# Antibody substitutions against a Pseudomonas bromo domain-containing protein

Our target is a bromo domain-containing protein from Pseudomonas, or possibly one domain of it: MTWTDEDMCIAQWMLAEYRKQDYLPQAVAAREIRLMFGNAHVYQNRHGNWAVNKPILEAFKALTAEYVVWSRSFQLWRPRTAQDPAGIRVSR

Our starting antibody Fv, numbered sequentially along each chain, is: VH: EVQLVESGGSVVQPGRALRLSCAASGISLSDYLMYWVRQAPGKGLEWLGVILRSGGKTYYADSVKGRFTISRDNSKNTLYLQMNSLRIEDTAVYYCAKNYQTENSLYFAMDVWGQGTTVTVSS VL: QSVLTQPRSVSGSPGQSVTISCTGTSSDVRRIAFVSWYQQHPGKAPKFMIYDDTKRASGVPDRFSGSKSGNTASLIISGLQAEDEADYYCSSLGSAVAIVFGGGTQLTVL

The predicted pose of the binder on its target:
């Protein structure tokens, strides 16, 4: 396993946040995670933006079905649309 | 078939310590997030804290942080609440409860409760 | 400090419907999440009724339903029966993995 029990708890919180609007920006999630769970679960990337630690992201990926897609350009999770190729969970 | 049974409640004076136990059957406690909750006479439910599955990491309500400690003994399948520096306002029925979860989903809900053990702090 | 606000009491007649509200009212619970509902009869432990905002626990009659809109959750009890007379508590995930309970609502069936 690549994640701890705490990582899964945080991923479940991320799922709840996603469900409120069917989208979740990583920077927003990272800021809230830092405030709620502590600095140990987030980091500042080389561009100075807050990001969520990889084990938490893997747990979140495991919780979400193929219908949730990561958008690289917008740095957020959103629902799959008809334009997203089958089996692909990453969008430009 | 899952059962939680609290014990160790008694009448104690302010400033004293007391340890509560929660014995589980039908499950392995190490597989679950486990909670302590209390209810003062005529009052509502108050969440006290949680122990996570891995590493035994704990979180506490501000009202008890620094005074109460949650632990478990996996060999005895028993959850504990160590209560130090007891105050009159700690008088309550104390419940342990199991988090509702499936293999890969946590719901942060208490699906199985013990019947409670009563702590009375009185001079 | 996190607070979930419930009405102190509600009442209804047998066969009617009642709604019990649960609203997050502090900065720490500005967005309620993973809402659960518990029923408590006098002298008994709380009973698990609703979880994940809207899902019924096993064995709970379908006349109990949960909903959530914005920062307010609701427990709706239709077809009221005498045995529904009890205290009802909501809970939400608060900060970290902490759980916050509402103050409780006393339901009287008249």
């Amino acid at each position: 396993m690549t994640w701890t029990d705490e990582d899964m708890c945080i991923a479940q919180w991320m799922l709840a946040e996603y469900r409120k609007q069917d989208y979740l920006p990583q920077a927003v999630a990272a800021r809230e995670i830092r405030l709620m769970f502590g600095n140990a679960h987030v980091y500042q990337n080389r561009h100075g933006n807050w990001a969520v630690n990889k084990p938490i992201l893997e747990a979140f990926k495991a919780l979400t079905a193929e219908y949730v897609v990561w958008s690289r350009s917008f740095q957020l999770w959103r629902p799959r649309t008809a334009q997203d190729p089958a089996g692909i969970r990453v969008s430009r | 078939e899952v059962q939680l049974v609290e014990s160790g409640g008694s009448v104690v004076q302010p400033g004293r310590a007391l340890r509560l136990s929660c014995a589980a059957s039908g499950i392995s406690l190490s597989d679950y997030l486990m909670y302590w909750v209390r209810q003062a006479p005529g009052k509502g439910l108050e969440w006290l804290g949680v122990i996570l599955r891995s590493g035994g990491k704990t979180y506490y309500a501000d009202s008890v942080k620094g005074r109460f400690t949650i632990s478990r003994d996996n060999s005895k399948n028993t959850l504990y609440l160590q209560m130090n520096s007891l105050r009159i306002e700690d008088t309550a029925v104390y419940y342990c409860a199991k988090n509702y979860q499936t293999e890969n989903s946590l719901y942060f809900a208490m699906d199985v409760w013990g019947q409670g053990t009563t702590v009375t702090v009185s001079s | 400090q996190s607070v979930l606000t419930q009405p102190r009491s509600v009442s209804g007649s047998p066969g009617q419907s009642v709604t019990i509200s649960c609203t997050g009212t502090s900065s720490d619970v500005r967005r309620i999440a993973f809402v659960s509902w518990y029923q408590q009869h006098p002298g008994k432990a709380p009973k698990f009724m609703i979880y994940d905002d809207t899902k019924r626990a096993s064995g709970v009659p379908d006349r109990f339903s949960g909903s959530k809109s914005g920062n307010t959750a609701s427990l709706i009890i239709s077809g009221l029966q005498a045995e529904d007379e009890a205290d009802y508590y909501c809970s939400s995930l608060g900060s970290a993995v902490a759980i916050v309970f509402g103050g409780g609502t006393q339901l009287t069936v008249l």

All structures and binding effects here are computed estimates, and none has been tested experimentally.

1. We begin with light-chain I32->Q, in CDR-L1, which on this prediction would make binding stronger. Neither side chain holds a steady contact with the target, but the neighbors gain some: light-chain R30 rests against target Q21, and light-chain R31 hydrogen-bonds to the backbone of target R19. Heavy-chain L52 also reaches target D5. The benefit seems indirect, perhaps through how the loop settles. This candidate becomes the baseline.

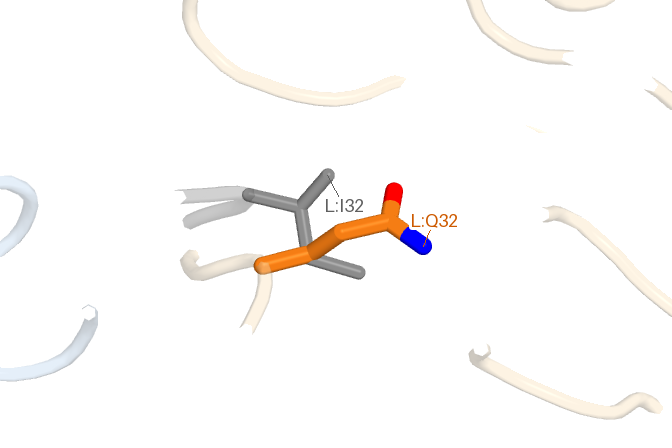
Light-chain I32->Q has no target residue close enough to draw; the close-ups show old side chains in gray, new ones in orange and target residues in blue. Dashes in these pictures mark polar contacts in a single prediction; the text goes by what most predictions agree on, which may be fewer bonds.

2. Next comes heavy-chain Q101->R + light-chain A33->Y, which produces far weaker predicted binding. Heavy-chain Q101, in CDR-H3, has no steady contact to lose, while light-chain A33, in CDR-L1, lies against target A16. The variant cannot be placed on the target with confidence, so we cannot divide the blame. The baseline stays.

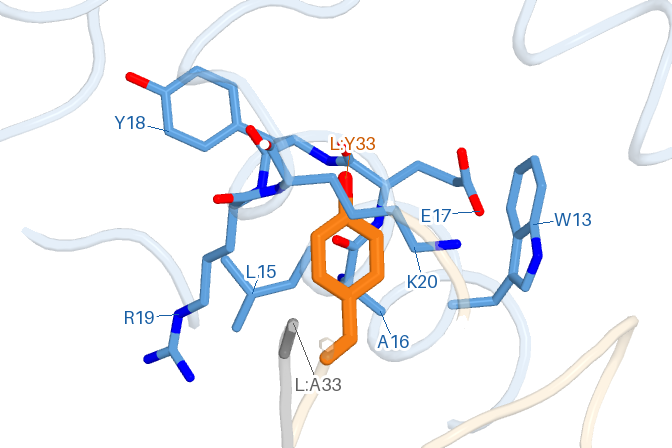
Light-chain A33->Y is laid onto the earlier pose, beside target W13, A16, E17 and K20.

3. The sequence containing heavy-chain Q101->R alone is modeled to bind more loosely. Again there is no reliable pose. Since the glutamine makes no steady contact, the contacts do not explain this loss. We keep Q101.

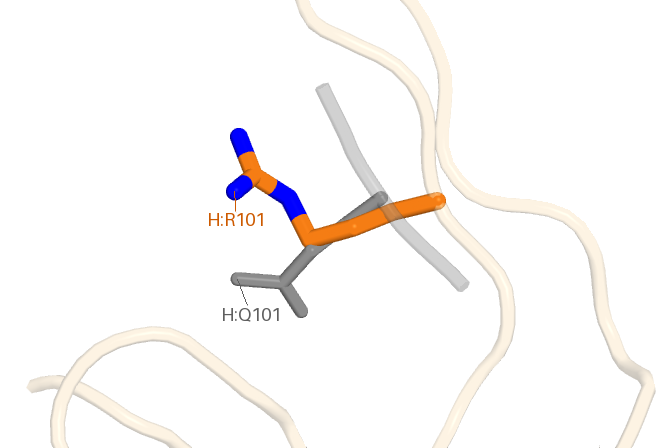
Heavy-chain Q101->R is shown, with no target residue within drawing range.

4. With heavy-chain S105->I, in CDR-H3, the predicted grip loosens sharply. The baseline's serine hydrogen-bonds to target Q12, and the variant has no dependable placement. Isoleucine lacks the hydroxyl and adds branched bulk, either of which could be the trouble. The serine stays.

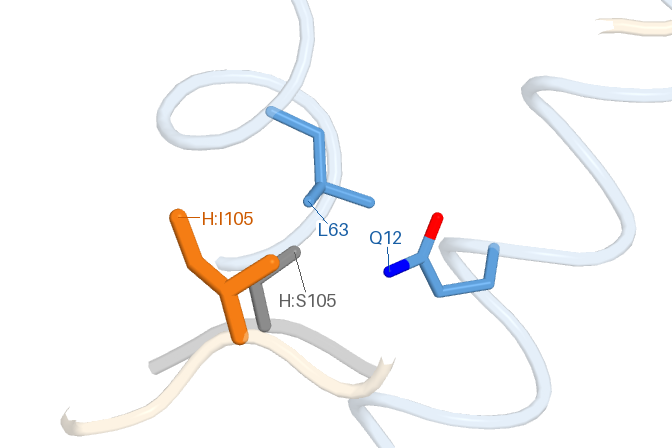
Heavy-chain S105->I appears with target Q12 and L63.

5. The short version for light-chain R30->E: likely much worse binding. This CDR-L1 arginine forms a salt bridge with target E17 and lies along target K20 and Q21. Glutamate might suit the lysine's positive charge, but it would trade attraction to E17 for repulsion. That is only an inference, as no convincing pose emerges. We keep the arginine.

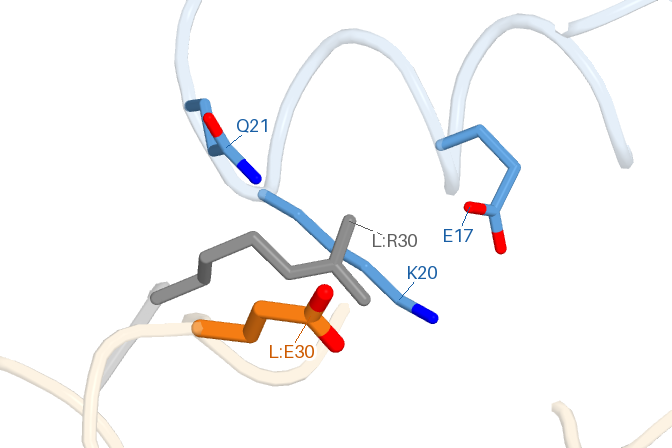
Light-chain R30->E appears with target E17, K20 and Q21.

6. Now take light-chain A33->Y alone, which on this prediction would make binding far weaker. The alanine's contact with target A16 gives way to an uncertain pose. Two methyl groups let a loop sit very close to a helix, and an aromatic ring probably cannot fit that gap. This substitution could by itself account for candidate 2, and the baseline holds.

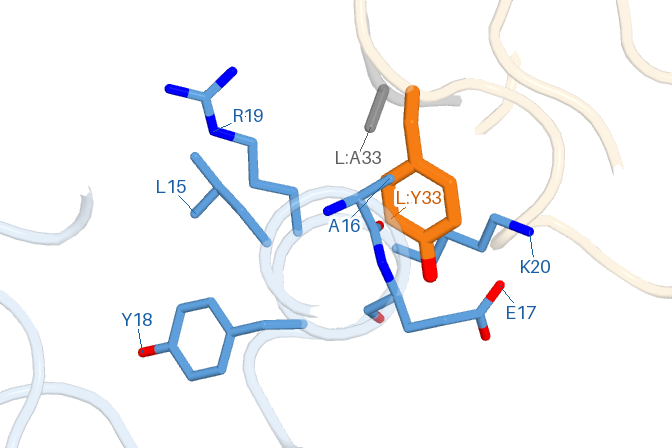
Light-chain A33->Y is overlaid on the earlier pose, among target residues L15 through K20.

7. What heavy-chain S54->D + light-chain A33->Y produces is much weaker computed binding. In the baseline, heavy-chain S54, in CDR-H2, only grazes target D5, and light-chain A33 meets target A16. The variant has no trustworthy pose. Because the tyrosine is so costly alone, we learn little about the aspartate, and we take neither forward.

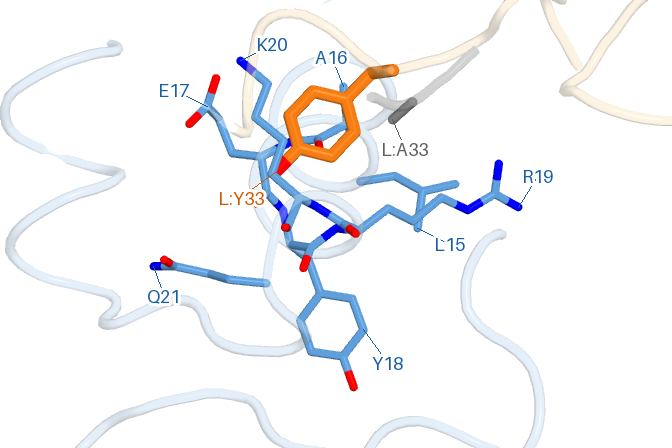
Light-chain A33->Y is set on the earlier pose, with target residues L15 through Q21.

8. The sequence containing heavy-chain L33->Y + L106->W is predicted to bind more tightly. In CDR-H1, the leucine at 33 only brushes target D5 and C9, whereas tyrosine hydrogen-bonds to target Q12. In CDR-H3, tryptophan at 106 leans on target Q12, giving up leucine's contacts with target M8 and C9 and its backbone bond to Q12. Elsewhere, light-chain D53 gains a salt bridge to target R19 and light-chain L93 meets target W13, though heavy-chain F108 and light-chain F34 each lose a contact. Larger rings may fill this region better, but we cannot credit either alone. Both enter the baseline.

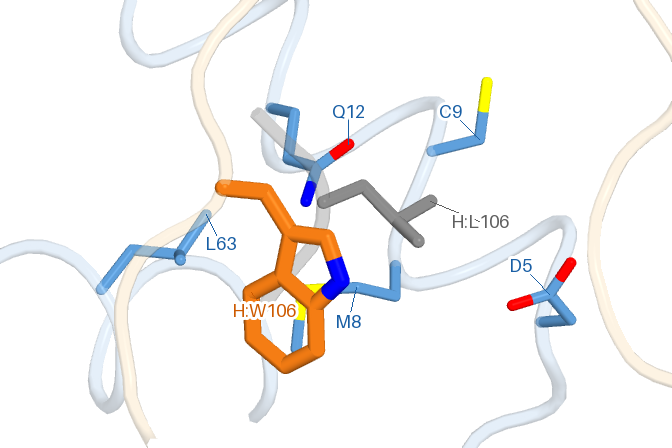
Heavy-chain L106->W appears with target D5, M8, C9, Q12 and L63.

9. With heavy-chain Y33->F + light-chain A33->Y, the modeled grip loosens greatly. The first removes the hydroxyl that bonds to target Q12, and the second puts a ring against target A16. No reliable pose results. The light-chain tyrosine is the natural suspect, given candidate 6, and the baseline is unchanged.

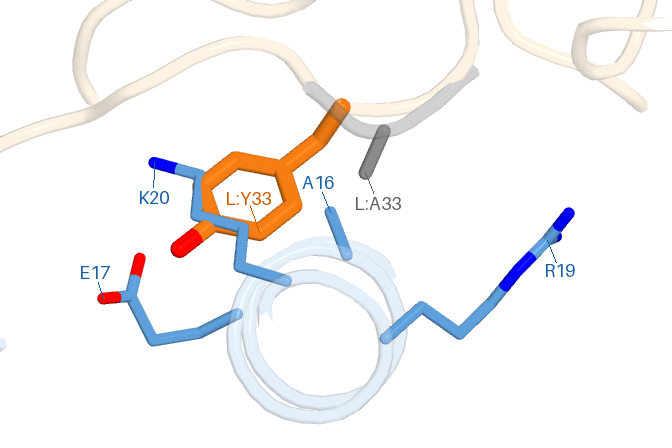
Light-chain A33->Y is superimposed on the earlier pose, near target A16, E17, R19 and K20.

10. The short version for heavy-chain Y33->F alone: likely better binding. The side chain's hydrogen bond to target Q12 goes, and the ring now settles against target D5 and C9. Heavy-chain W106 picks up a backbone hydrogen bond to Q12, while the salt bridge between light-chain D53 and target R19 disappears. So a hydrogen bond need not be worth keeping: a well-seated nonpolar ring seems to serve better here. This is our new baseline.

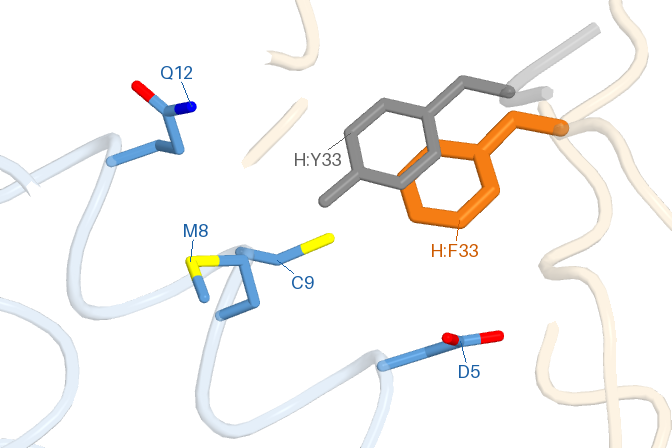
Heavy-chain Y33->F appears with target D5, M8, C9 and Q12.

11. On this prediction, heavy-chain S28->T + F33->I would make binding weaker. Position 28, also in CDR-H1, has no steady contact with either side chain. At 33, phenylalanine's contacts with target D5 and C9 shrink to a faint touch on C9, and a salt bridge gained between heavy-chain K57 and target E6 does not compensate. Losing the ring is the likelier cause, although it is not isolated. We retain the baseline.

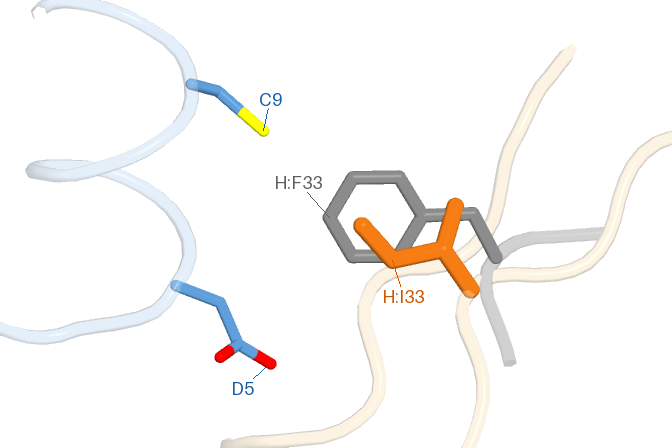
Heavy-chain F33->I appears with target D5 and C9.

12. What heavy-chain S54->D + N104->G produces is tighter predicted binding. Serine at 54 has a backbone hydrogen bond with target D5; aspartate bonds to D5's backbone and also nestles against that residue, despite their like charges. Position 104, in CDR-H3, makes no steady contact before or after, though glycine may let the loop bend more easily. Heavy-chain K57 gains the salt bridge to target E6, and light-chain A33 reaches target K20. The credit goes to the pair, and both join the baseline.

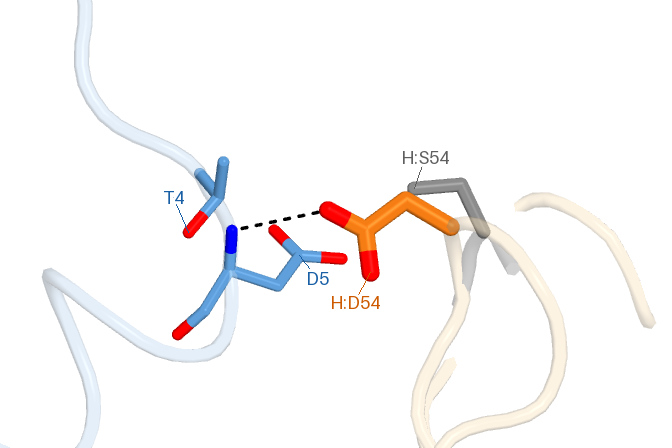
Heavy-chain S54->D appears with target T4 and D5.

13. The sequence containing heavy-chain S105->I + W106->L is expected to bind far more loosely. Leucine at 106 keeps the backbone bond to target Q12 but loses the tryptophan's coverage of target M8, C9 and Q12. Isoleucine at 105 just skims Q12. Light-chain A33 and F34 also lose target K20 and R19, respectively. Both substitutions may contribute, and we keep neither.

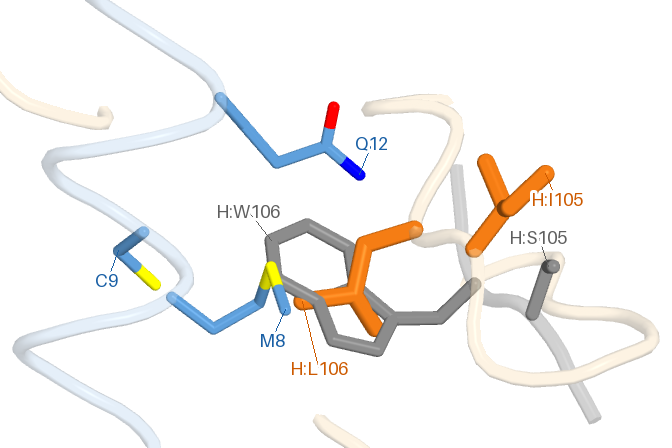
Heavy-chain S105->I + W106->L appears with target M8, C9 and Q12.

14. With heavy-chain Q101->R + light-chain G94->K, the computed grip loosens markedly. Neither new side chain steadily engages the target, whereas the glycine, in CDR-L3, lightly touches target W13. Light-chain R31 loses its salt bridge to target D22 and swaps one hydrogen bond to target K20 for another, and heavy-chain Y59 leaves target F37. The lysine may disturb its loop, but the arginine is already unfavorable alone. The baseline stands.

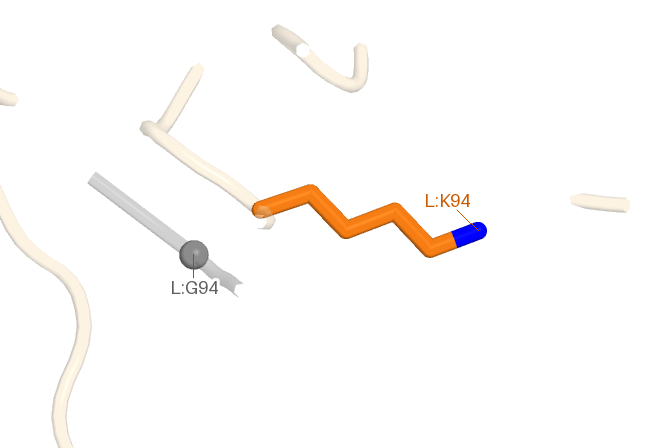
Light-chain G94->K is shown, with no target residue near enough to draw.

15. The short version for heavy-chain N99->D + S105->I: likely much worse binding. Position 99, in CDR-H3, has no steady contact either way, and the isoleucine only grazes target Q12 and L63. Heavy-chain W106 loses target M8, and light-chain A33 and F34 again lose target K20 and R19. The serine has no steady contact in this baseline, so bulk or loop shape explains the isoleucine's repeated cost better than a missing hydrogen bond does. The aspartate's share is unknown, and the baseline stays.

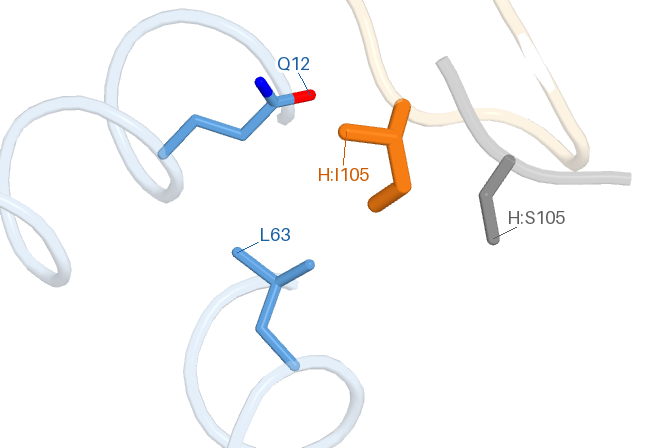
Heavy-chain S105->I is drawn beside target Q12 and L63.

16. Light-chain A33->Y, made on the current baseline, would on this prediction make binding far weaker. Where alanine lies against target A16 and K20, tyrosine contacts target W13, A16 and E17 and hydrogen-bonds to W13 and E17. Yet heavy-chain L52 loses target D5 and C9, and heavy-chain R53 no longer rests on D5. The ring appears to make its own contacts by levering the heavy chain out of place. We keep the alanine.

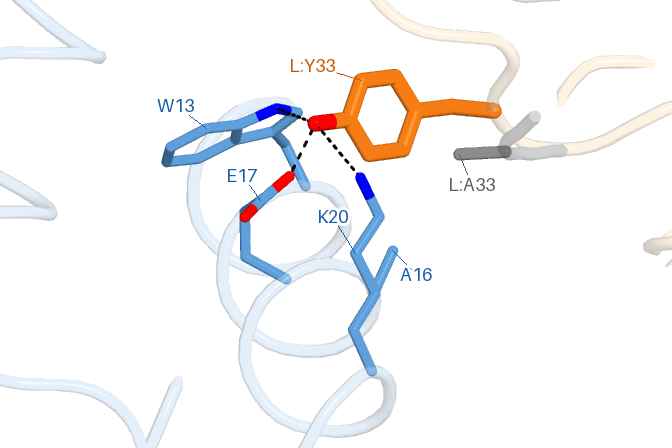
Light-chain A33->Y appears with target W13, A16, E17 and K20, the old binder laid onto the new pose.

Our best design overall is candidate 12, which carries heavy-chain L33->F + S54->D + N104->G + L106->W and light-chain I32->Q. It is predicted to bind far better than the start, with moderate confidence in the modeled interface.

Its sequence is: VH: EVQLVESGGSVVQPGRALRLSCAASGISLSDYFMYWVRQAPGKGLEWLGVILRDGGKTYYADSVKGRFTISRDNSKNTLYLQMNSLRIEDTAVYYCAKNYQTEGSWYFAMDVWGQGTTVTVSS VL: QSVLTQPRSVSGSPGQSVTISCTGTSSDVRRQAFVSWYQQHPGKAPKFMIYDDTKRASGVPDRFSGSKSGNTASLIISGLQAEDEADYYCSSLGSAVAIVFGGGTQLTVL

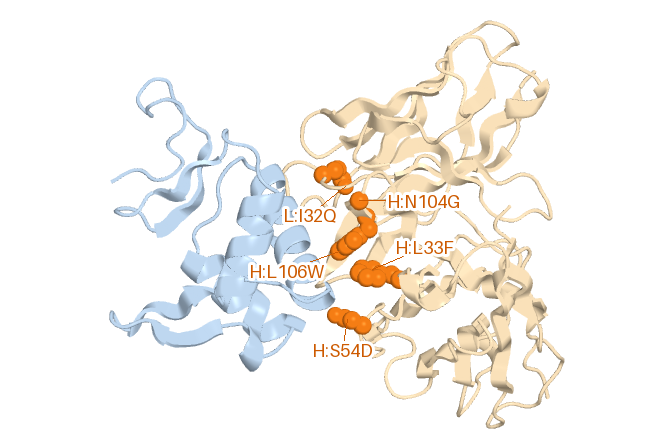
The final complex shows the target in pale blue, the binder in pale orange and the side chains that differ from the start as orange spheres.

So what does this target want from a binder? On the heavy chain, the predictions favor aromatic rings against its helical surface: F33 on target D5 and C9, W106 on target M8, C9 and Q12, and F108 on target Q12. Around target D5 and E6, they favor nonpolar L52, positive R53 and K57, and hydrogen bonds from Y59 and D54, the last supported only together with G104.

On the light chain, the modeled interface uses positive R30 and R31 for target E17 and D22, and negative D52 for target R19. Small A33 lets F34 lie along the helix, and Q32 seems to help indirectly. Nonpolar L93, A96 and V97 cover target C9, W13, M36 and F37.

The predictions argue against tyrosine at light-chain 33, glutamate at light-chain 30, isoleucine at heavy-chain 105 and arginine at heavy-chain 101. Less certainly, they discourage lysine at light-chain 94 and giving up either ring at heavy-chain 33 or 106. Throughout, they favor side chains that let both chains sit against the target at once.